# Engineering an antibody Fv against an XRE family antidote protein

The target is the plasmid maintenance system antidote protein, XRE family, from Geovibrionaceae.

Target sequence, whose residues carry no prefix: MFDRSKITRELSHPGEILKDIYIADTPGLTQQKLAYALGVSFRTINQICNKHRGVTPEVAVRLAKYFNTSPELWLNLQMSYDLQKAERTVDVSNIKPMAV

Starting Fv, with heavy (H:) and light (L:) chains each numbered sequentially: VH: QVQLTESGPGLVAPSQSLSITCTVSGFSMIFYHFHWVRQPPGKGLEWLVVIWANGNTYYNSALKSRLSISKDNSKSQVFLKMNSLQTDDTAMYYCARQVGQTYWGQGTTLTVSS VL: DIELTQSPATLSVTPGDSVSLSCRASQSVGTALHWYQQKSHESPRLLIKYASYSASGIPSRFSGSGSGTDFTLSINSVETEDFGMYFCQQFYSPPSTFGGGTKLEIK

The two are predicted to dock like this:
Amino acid sequence: MFDRSKITRELSHPGEILKDIYIADTPGLTQQKLAYALGVSFRTINQICNKHRGVTPEVAVRLAKYFNTSPELWLNLQMSYDLQKAERTVDVSNIKPMAV
Amino acid sequence: QVQLTESGPGLVAPSQSLSITCTVSGFSMIFYHFHWVRQPPGKGLEWLVVIWANGNTYYNSALKSRLSISKDNSKSQVFLKMNSLQTDDTAMYYCARQVGQTYWGQGTTLTVSS
Amino acid sequence: DIELTQSPATLSVTPGDSVSLSCRASQSVGTALHWYQQKSHESPRLLIKYASYSASGIPSRFSGSGSGTDFTLSINSVETEDFGMYFCQQFYSPPSTFGGGTKLEIK
């Protein structure tokens, strides 16, 4: 289980995991070849790998099939990244908890 | 630093069951597939089983009735269990991590003898 | 199961010779084939990944080629440290299988 409470730095974007583990450890695989194999555009893969686009459920299913992962692996990475970012940037100081 | 370390009982009597543990460090195991491979003394390598990152498994068909693989991501461990041991199960047992390239542990020796 | 046939079974060479080791698959494995070196009492050492890519720290005298069913490991100018067993492994489909090995020995 990934323990977000023990990490003081920005959590890894799923695109970093895709680029630095899956693509990097597969010689000859390029972002363009992966996009072709997944049936998505090069721009989609490139923007994910550069952290400019998130992994959607559709892309997660395609990645899971290709790499023998679960779709949830990719979606949980995306959710954790997005949640950490939101917790650091969203101002909730004006929201009052419901009375107990 | 990536490390895989196998540990097991060393010596086991015929008909008993085996449990071997692969403990990993230096990486997050949730992203990887894990294999068990064995090598009898003086013989070639025999692939036993894989557990994929998604939790699915595939077993060597000749051995599948006697093997099981599992993992515990929280303990950073992969487990191999083998039932009904015979003397020809004597071998070096390796775990290996794989997505593309394969990283091997140092192996642990199992001897099945009366 | 995909069978891998390695030839020759044994190759006796003088240091400085260049050699080629063959691995043939019973059906296409694309480029999903690794080459390993194994010295006595050691775990296998990855030499060539995905048929043709050198693993980290592998001397340039080792190279791989091929795709589909026919694969070659080449060693240019064999050194005394190179003797041992050489195995190919396919990981195209389960079960992942290994060749029977080629023994490289110094003449």

Every structure and every effect on binding described here comes from computation, not from experiment.

## Design 1

H:Tyr32Phe with H:Ala53Gly is predicted to be strongly deleterious, so the starting Fv remains the current lead. There, H:Tyr32 in CDR-H1 rests on helical Ile21, and H:Ala53 in CDR-H2 meets Thr69. Although only a hydroxyl and a methyl group are removed, the variant cannot be placed reliably. Glycine may loosen its loop, but either change could be responsible.

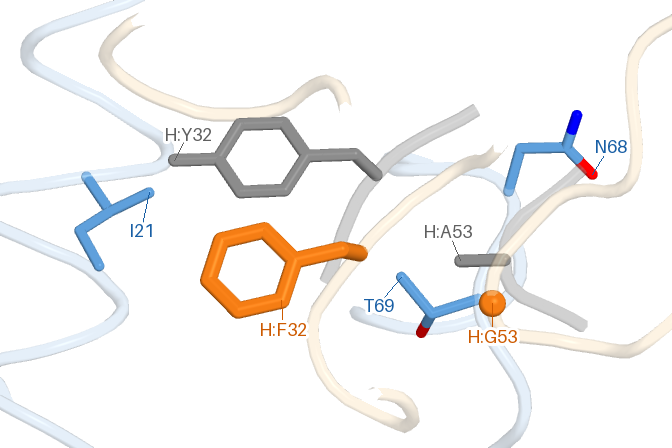
H:Ala53Gly and H:Tyr32Phe near Ile21, Asn68 and Thr69, with old side chains gray, new ones orange and target residues blue. Each close-up shows one of several predicted models, with close polar atoms joined by dashes; a bond that most other predictions lack is treated as absent in the text.

## Design 2

Combining H:Ile30Phe and L:Lys49Glu is predicted to be harmful. In the current lead, H:Ile30 only grazes Leu73, while the framework residue L:Lys49 lies against Pro27. Glutamate might be repelled by nearby Asp25, though the variant's position is too uncertain to confirm this.

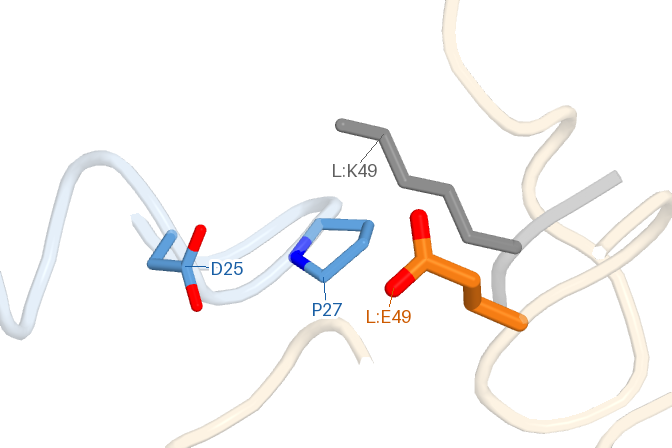
L:Lys49Glu beside Asp25 and Pro27.

## Design 3

With H:Asn54Tyr and L:Tyr53Trp, the Fv is predicted to bind much more weakly. H:Asn54 fits against the target loop of Asn68, Thr69 and Ser70, and L:Tyr53 in CDR-L2 covers Pro27. Both replacements are larger, so crowding is plausible, but no dependable binding geometry emerges.

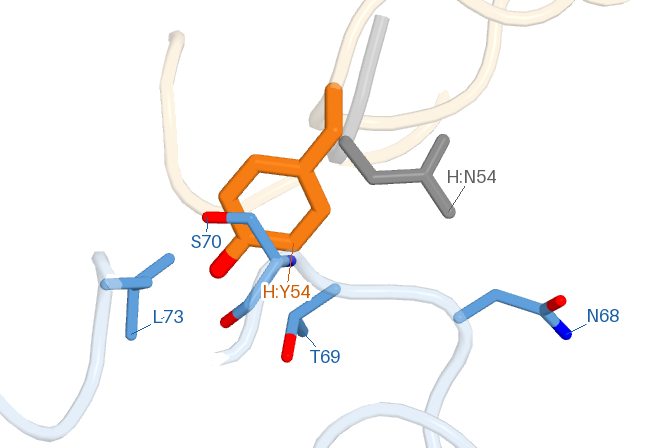
H:Asn54Tyr laid onto the current lead's pose, near Asn68, Thr69 and Ser70.

## Design 4

H:Ile30Tyr and H:Trp52Gln together are predicted to be deleterious. H:Ile30 is peripheral, whereas H:Trp52 presses on Asn68 with a broad ring that glutamine probably cannot replace. The new contacts are unresolved, leaving each change's share unknown.

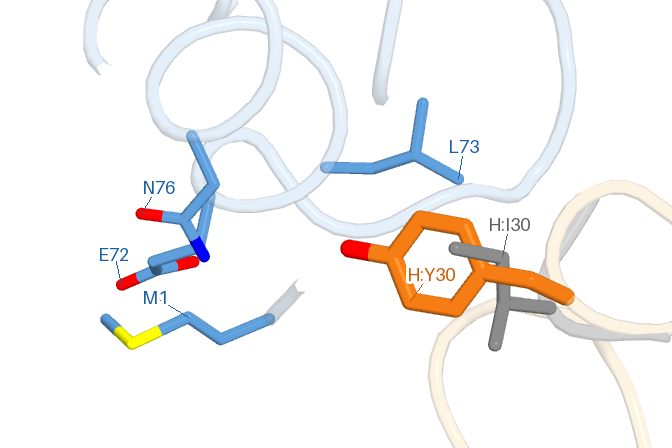
H:Ile30Tyr among Met1, Glu72, Leu73 and Asn76.

## Design 5

H:Ala53Ser with L:Tyr53Phe is predicted to be beneficial, and this design becomes the current lead. Serine keeps alanine's contact with Thr69, and phenylalanine keeps tyrosine's with Pro27. A small hydroxyl may suit the polar loop and a plain ring the nonpolar proline, but the unchanged partners do not explain the gain.

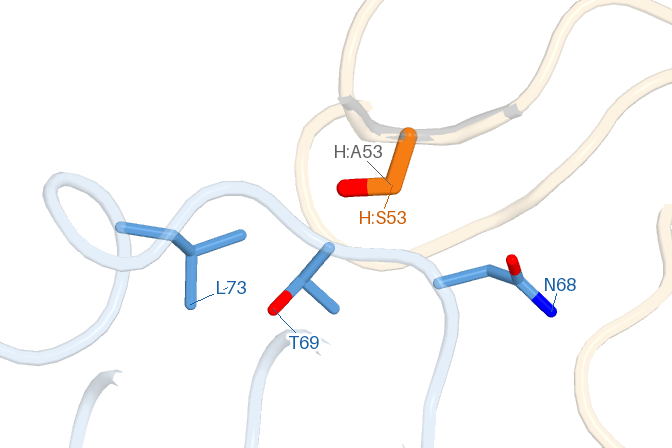
H:Ala53Ser beside Asn68, Thr69 and Leu73.

## Design 6

The pair H:Asn54Phe and L:Tyr50Phe is predicted to be very harmful. A ring again replaces the small amide facing Asn68 to Ser70, while L:Tyr50, which lies on Thr26 and Pro27, loses its hydroxyl. Either polar group could matter; the modelled complex is too uncertain to say which.

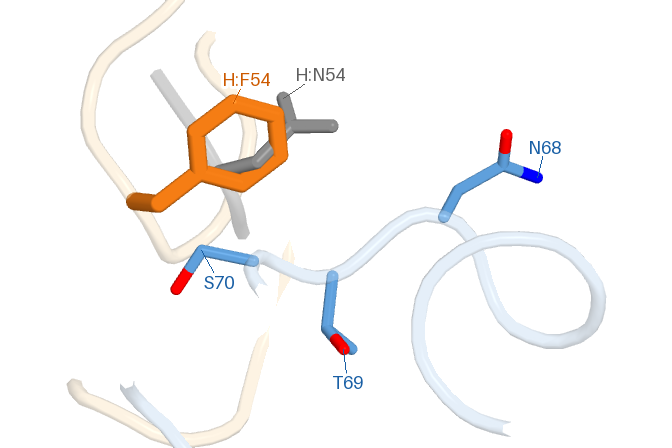
H:Asn54Phe beside Asn68, Thr69 and Ser70.

## Design 7

Introducing H:Gly100Ala and L:Tyr50Asp is predicted to be strongly deleterious. The backbone of H:Gly100 in CDR-H3 hydrogen-bonds to Asp25, an arrangement that an added methyl could disturb. Aspartate, meanwhile, substitutes a short, charged group for the ring on Thr26 and Pro27. The variant finds no convincing placement.

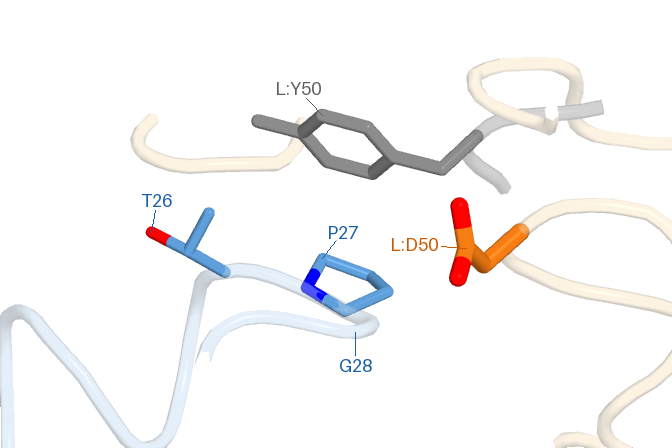
L:Tyr50Asp near Thr26, Pro27 and Gly28.

## Design 8

With H:Tyr103Asp and L:Lys49Leu, the Fv is predicted to bind much more tightly, and both changes enter the current lead. Leucine retains lysine's contact with Pro27, plausibly offering its ring a better, uncharged partner. Neither residue at H:103 touches the target steadily, but H:Gln101 gains a backbone-to-backbone hydrogen bond with Asp25. Either change might therefore also act by adjusting CDR-H3.

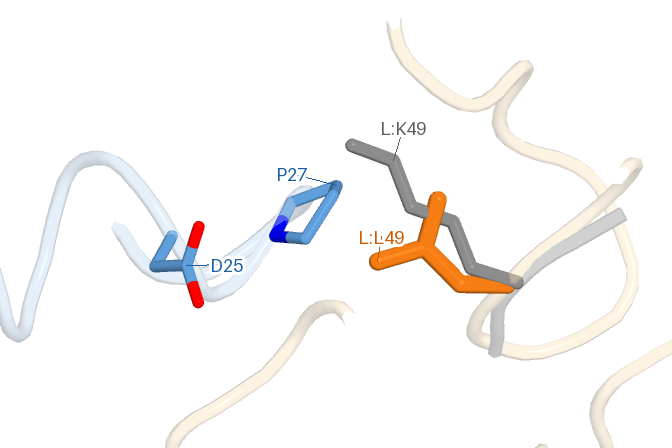
L:Lys49Leu beside Asp25 and Pro27.

## Design 9

H:Ser53Arg with H:Asn54Val is predicted to be very harmful. In the current lead, H:Ser53 touches Thr69, and H:Asn54 hydrogen-bonds to the Asn68 backbone through both its own backbone and its side chain. Valine cannot make the side-chain bond, and arginine may be too long for its site. The variant's own contacts remain undetermined.

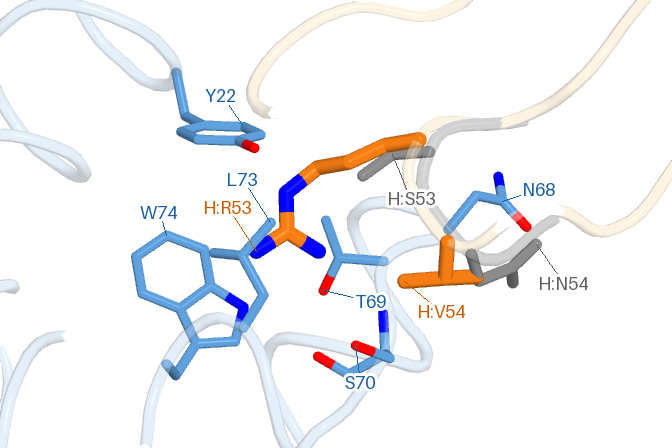
H:Asn54Val and H:Ser53Arg laid onto the current lead's pose, near Asn68, Thr69, Ser70 and Leu73.

## Design 10

Pairing H:Asn54Tyr with the reversion L:Leu49Lys is predicted to be strongly deleterious. Tyrosine removes the amide that bonds to Asn68, lysine returns a charge beside Pro27, and no reliable complex results. H:Asn54Tyr has now fared badly with different partners, which implicates it without isolating it.

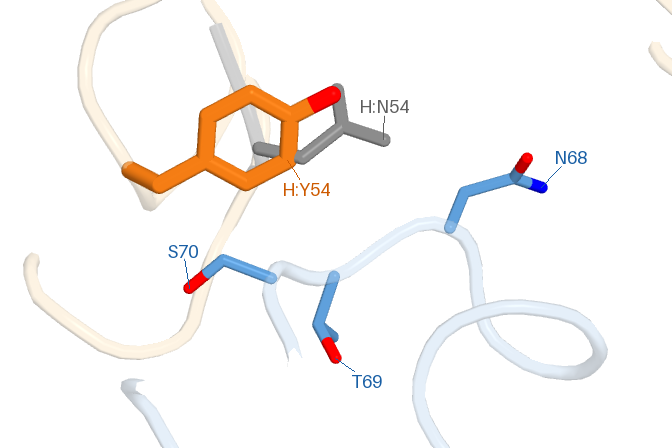
H:Asn54Tyr beside Asn68, Thr69 and Ser70.

## Design 11

An Fv carrying H:Phe31His and H:Tyr32Asn is predicted to bind far more weakly. H:Phe31 nestles among Ile17, Ile21, Tyr22, Leu73 and Leu77, a hydrophobic patch on the target's helices, and its backbone bonds to Tyr22. Histidine also bonds to Tyr22 but no longer reaches Leu77, while H:Asn32 loses the contact with Ile21.

Elsewhere, H:Arg97 gains a salt bridge with Asp25 and CDR-H3 adds packing, but H:Ser53 leaves Thr69 and H:Asn54 loses its bonds to Asn68. The new contacts apparently cannot make up for these losses.

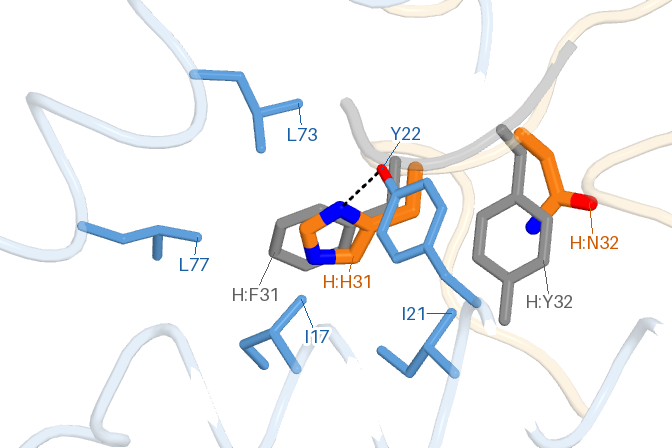
H:Phe31His and H:Tyr32Asn with Ile17, Ile21, Tyr22, Leu73 and Leu77.

## Design 12

H:Ser53Thr plus L:Phe53Leu is predicted to be very harmful. Leucine preserves the contacts with Pro27 and Gly28, but threonine merely brushes Thr69 and its surroundings. H:Asn54 loses both its packing and its bonds with Asn68. H:Gln101 reaches Pro27, yet H:Asp103 comes close to the like-charged Asp25. The extra methyl may push CDR-H2 out of position.

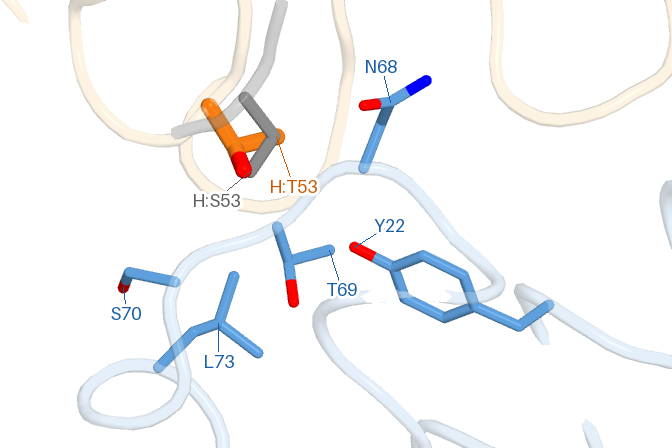
H:Ser53Thr among Tyr22, Asn68, Thr69, Ser70 and Leu73.

## Design 13

Together, H:Ser53Ala and H:Gln101Glu are predicted to be strongly deleterious. Glutamate keeps glutamine's backbone bonds and packing with Asp25, but sets a negative charge beside that carboxylate, probably causing repulsion. Alanine still touches Thr69, yet the H:Asn54 side chain loses its bond to Asn68, hinting that serine helps position its neighbor.

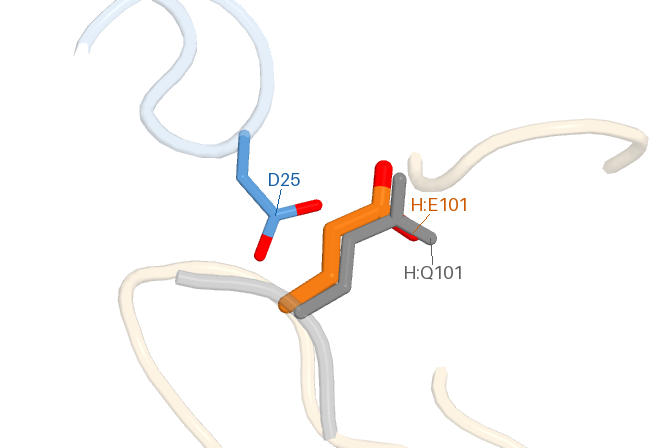
H:Gln101Glu beside Asp25.

## Design 14

With H:Ile30His and H:Val99Asn, binding is predicted to be much weaker. Histidine remains at the fringe, and asparagine touches Tyr22 as valine does. However, H:Gly100 and H:Gln101 lose backbone bonds to Asp25, and H:Ser53 parts from Thr69. A polar residue at H:99 may anchor CDR-H3 less well.

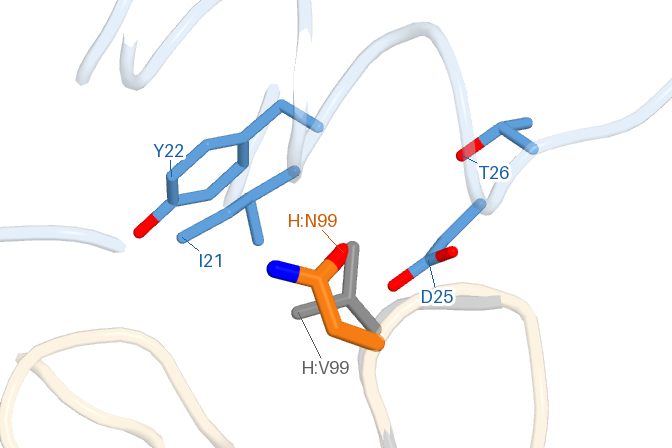
H:Val99Asn near Ile21, Tyr22, Asp25 and Thr26.

## Design 15

The combination of H:Ile30Val and H:Phe31Gly is predicted to be very harmful. Valine trims a residue that hardly meets Leu73, whereas glycine removes the whole ring from the hydrophobic patch. The latter seems the likelier cause, although there is no trustworthy geometry to inspect.

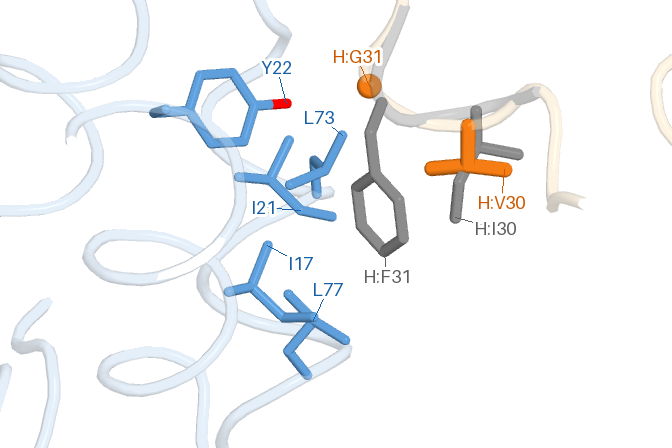
H:Phe31Gly and H:Ile30Val laid onto the current lead's pose, with Ile17, Ile21, Tyr22, Leu73 and Leu77.

## Design 16

H:Val99Leu with L:Phe91Leu is predicted to be helpful, and both join the current lead. Where valine meets only Tyr22, the longer H:Leu99 also reaches Ile21 and Asp25. This broader packing could explain the gain. Position L:91 in CDR-L3 has no steady target contact before or after, though it may contribute indirectly.

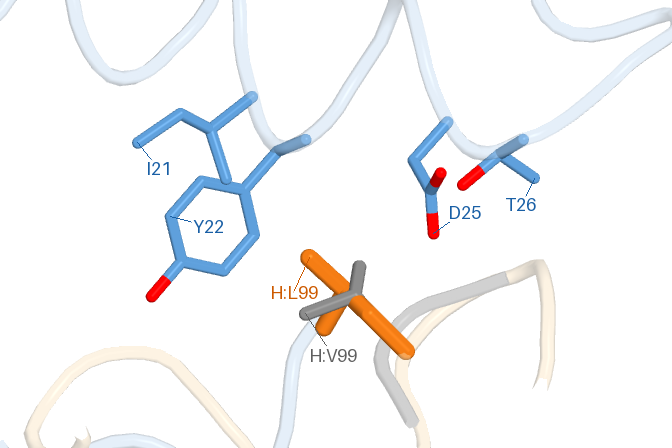
H:Val99Leu near Ile21, Tyr22, Asp25 and Thr26.

## Design 17

H:Phe31Ser and the reversion L:Phe53Tyr are jointly predicted to be strongly deleterious. Serine is probably too small and polar for the hydrophobic patch, while tyrosine restores a hydroxyl near Pro27 and Gly28. The variant lacks a well-defined binding mode; since the starting Fv has one with L:Tyr53, suspicion falls mainly on serine.

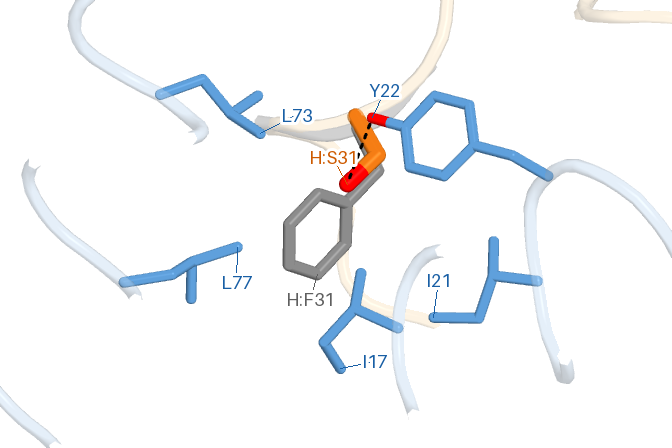
H:Phe31Ser with Ile17, Ile21, Tyr22, Leu73 and Leu77.

## Design 18

With H:Ser53Leu and L:Tyr50Phe, the Fv is predicted to bind far more weakly. Leucine adds bulk where serine meets Thr69, and the ring on Pro27 loses its hydroxyl. The new interface is uncertain, and because both kinds of change appear in earlier unfavorable designs, neither can be singled out.

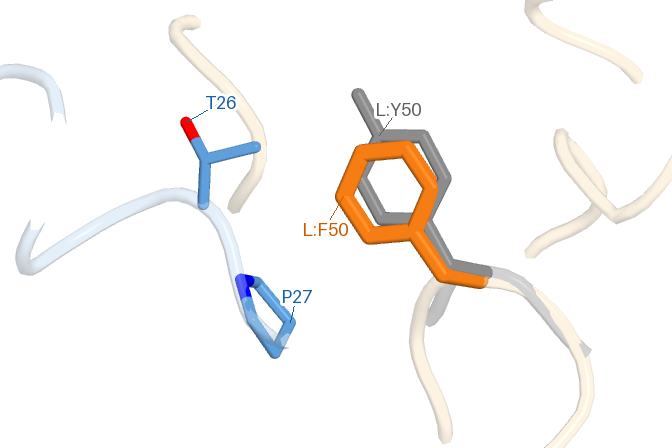
L:Tyr50Phe laid onto the current lead's pose, beside Thr26 and Pro27.

## What the target asks of a binder

Design 16 is the best overall and is predicted to bind much more tightly than the starting Fv, with a confidently modelled interface. It carries H:Ala53Ser, H:Val99Leu, H:Tyr103Asp, L:Lys49Leu, L:Tyr53Phe and L:Phe91Leu.

Final sequence: VH: QVQLTESGPGLVAPSQSLSITCTVSGFSMIFYHFHWVRQPPGKGLEWLVVIWSNGNTYYNSALKSRLSISKDNSKSQVFLKMNSLQTDDTAMYYCARQLGQTDWGQGTTLTVSS VL: DIELTQSPATLSVTPGDSVSLSCRASQSVGTALHWYQQKSHESPRLLILYASFSASGIPSRFSGSGSGTDFTLSINSVETEDFGMYFCQQLYSPPSTFGGGTKLEIK

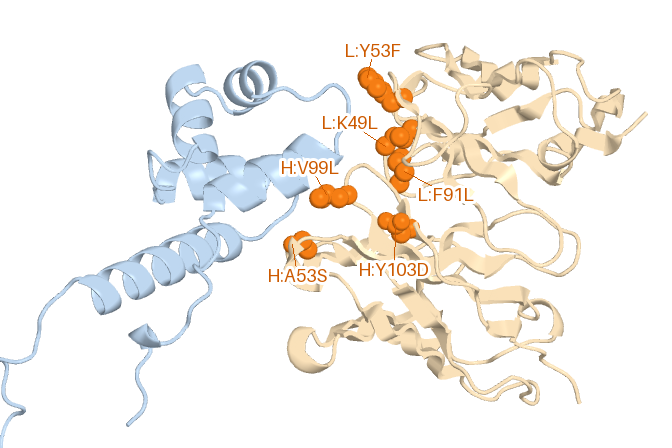
The final complex, with the target pale blue, the binder pale orange and side chains that differ from the start as orange spheres.

Because the changes come in pairs, preferences at single positions are inferences. On the target's helices, the predictions favor hydrophobic side chains: phenylalanine at H:31 in the patch around Ile21 and Tyr22, and leucine at H:99 alongside. At the loop around Asn68, they favor a small serine at H:53 and a hydrogen-bonding asparagine at H:54, supported by H:Trp52 and by H:His33, which bonds to the Phe67 backbone. Asp25 is held by the backbones of H:Gly100 and H:Gln101, and Pro27 by the uncharged L:Leu49, L:Tyr50 and L:Phe53.

The predictions disfavor small or polar residues at H:31, a polar residue at H:99, side chains larger than serine at H:53, loss of the H:54 amide, charge against Pro27 and acidic side chains next to Asp25.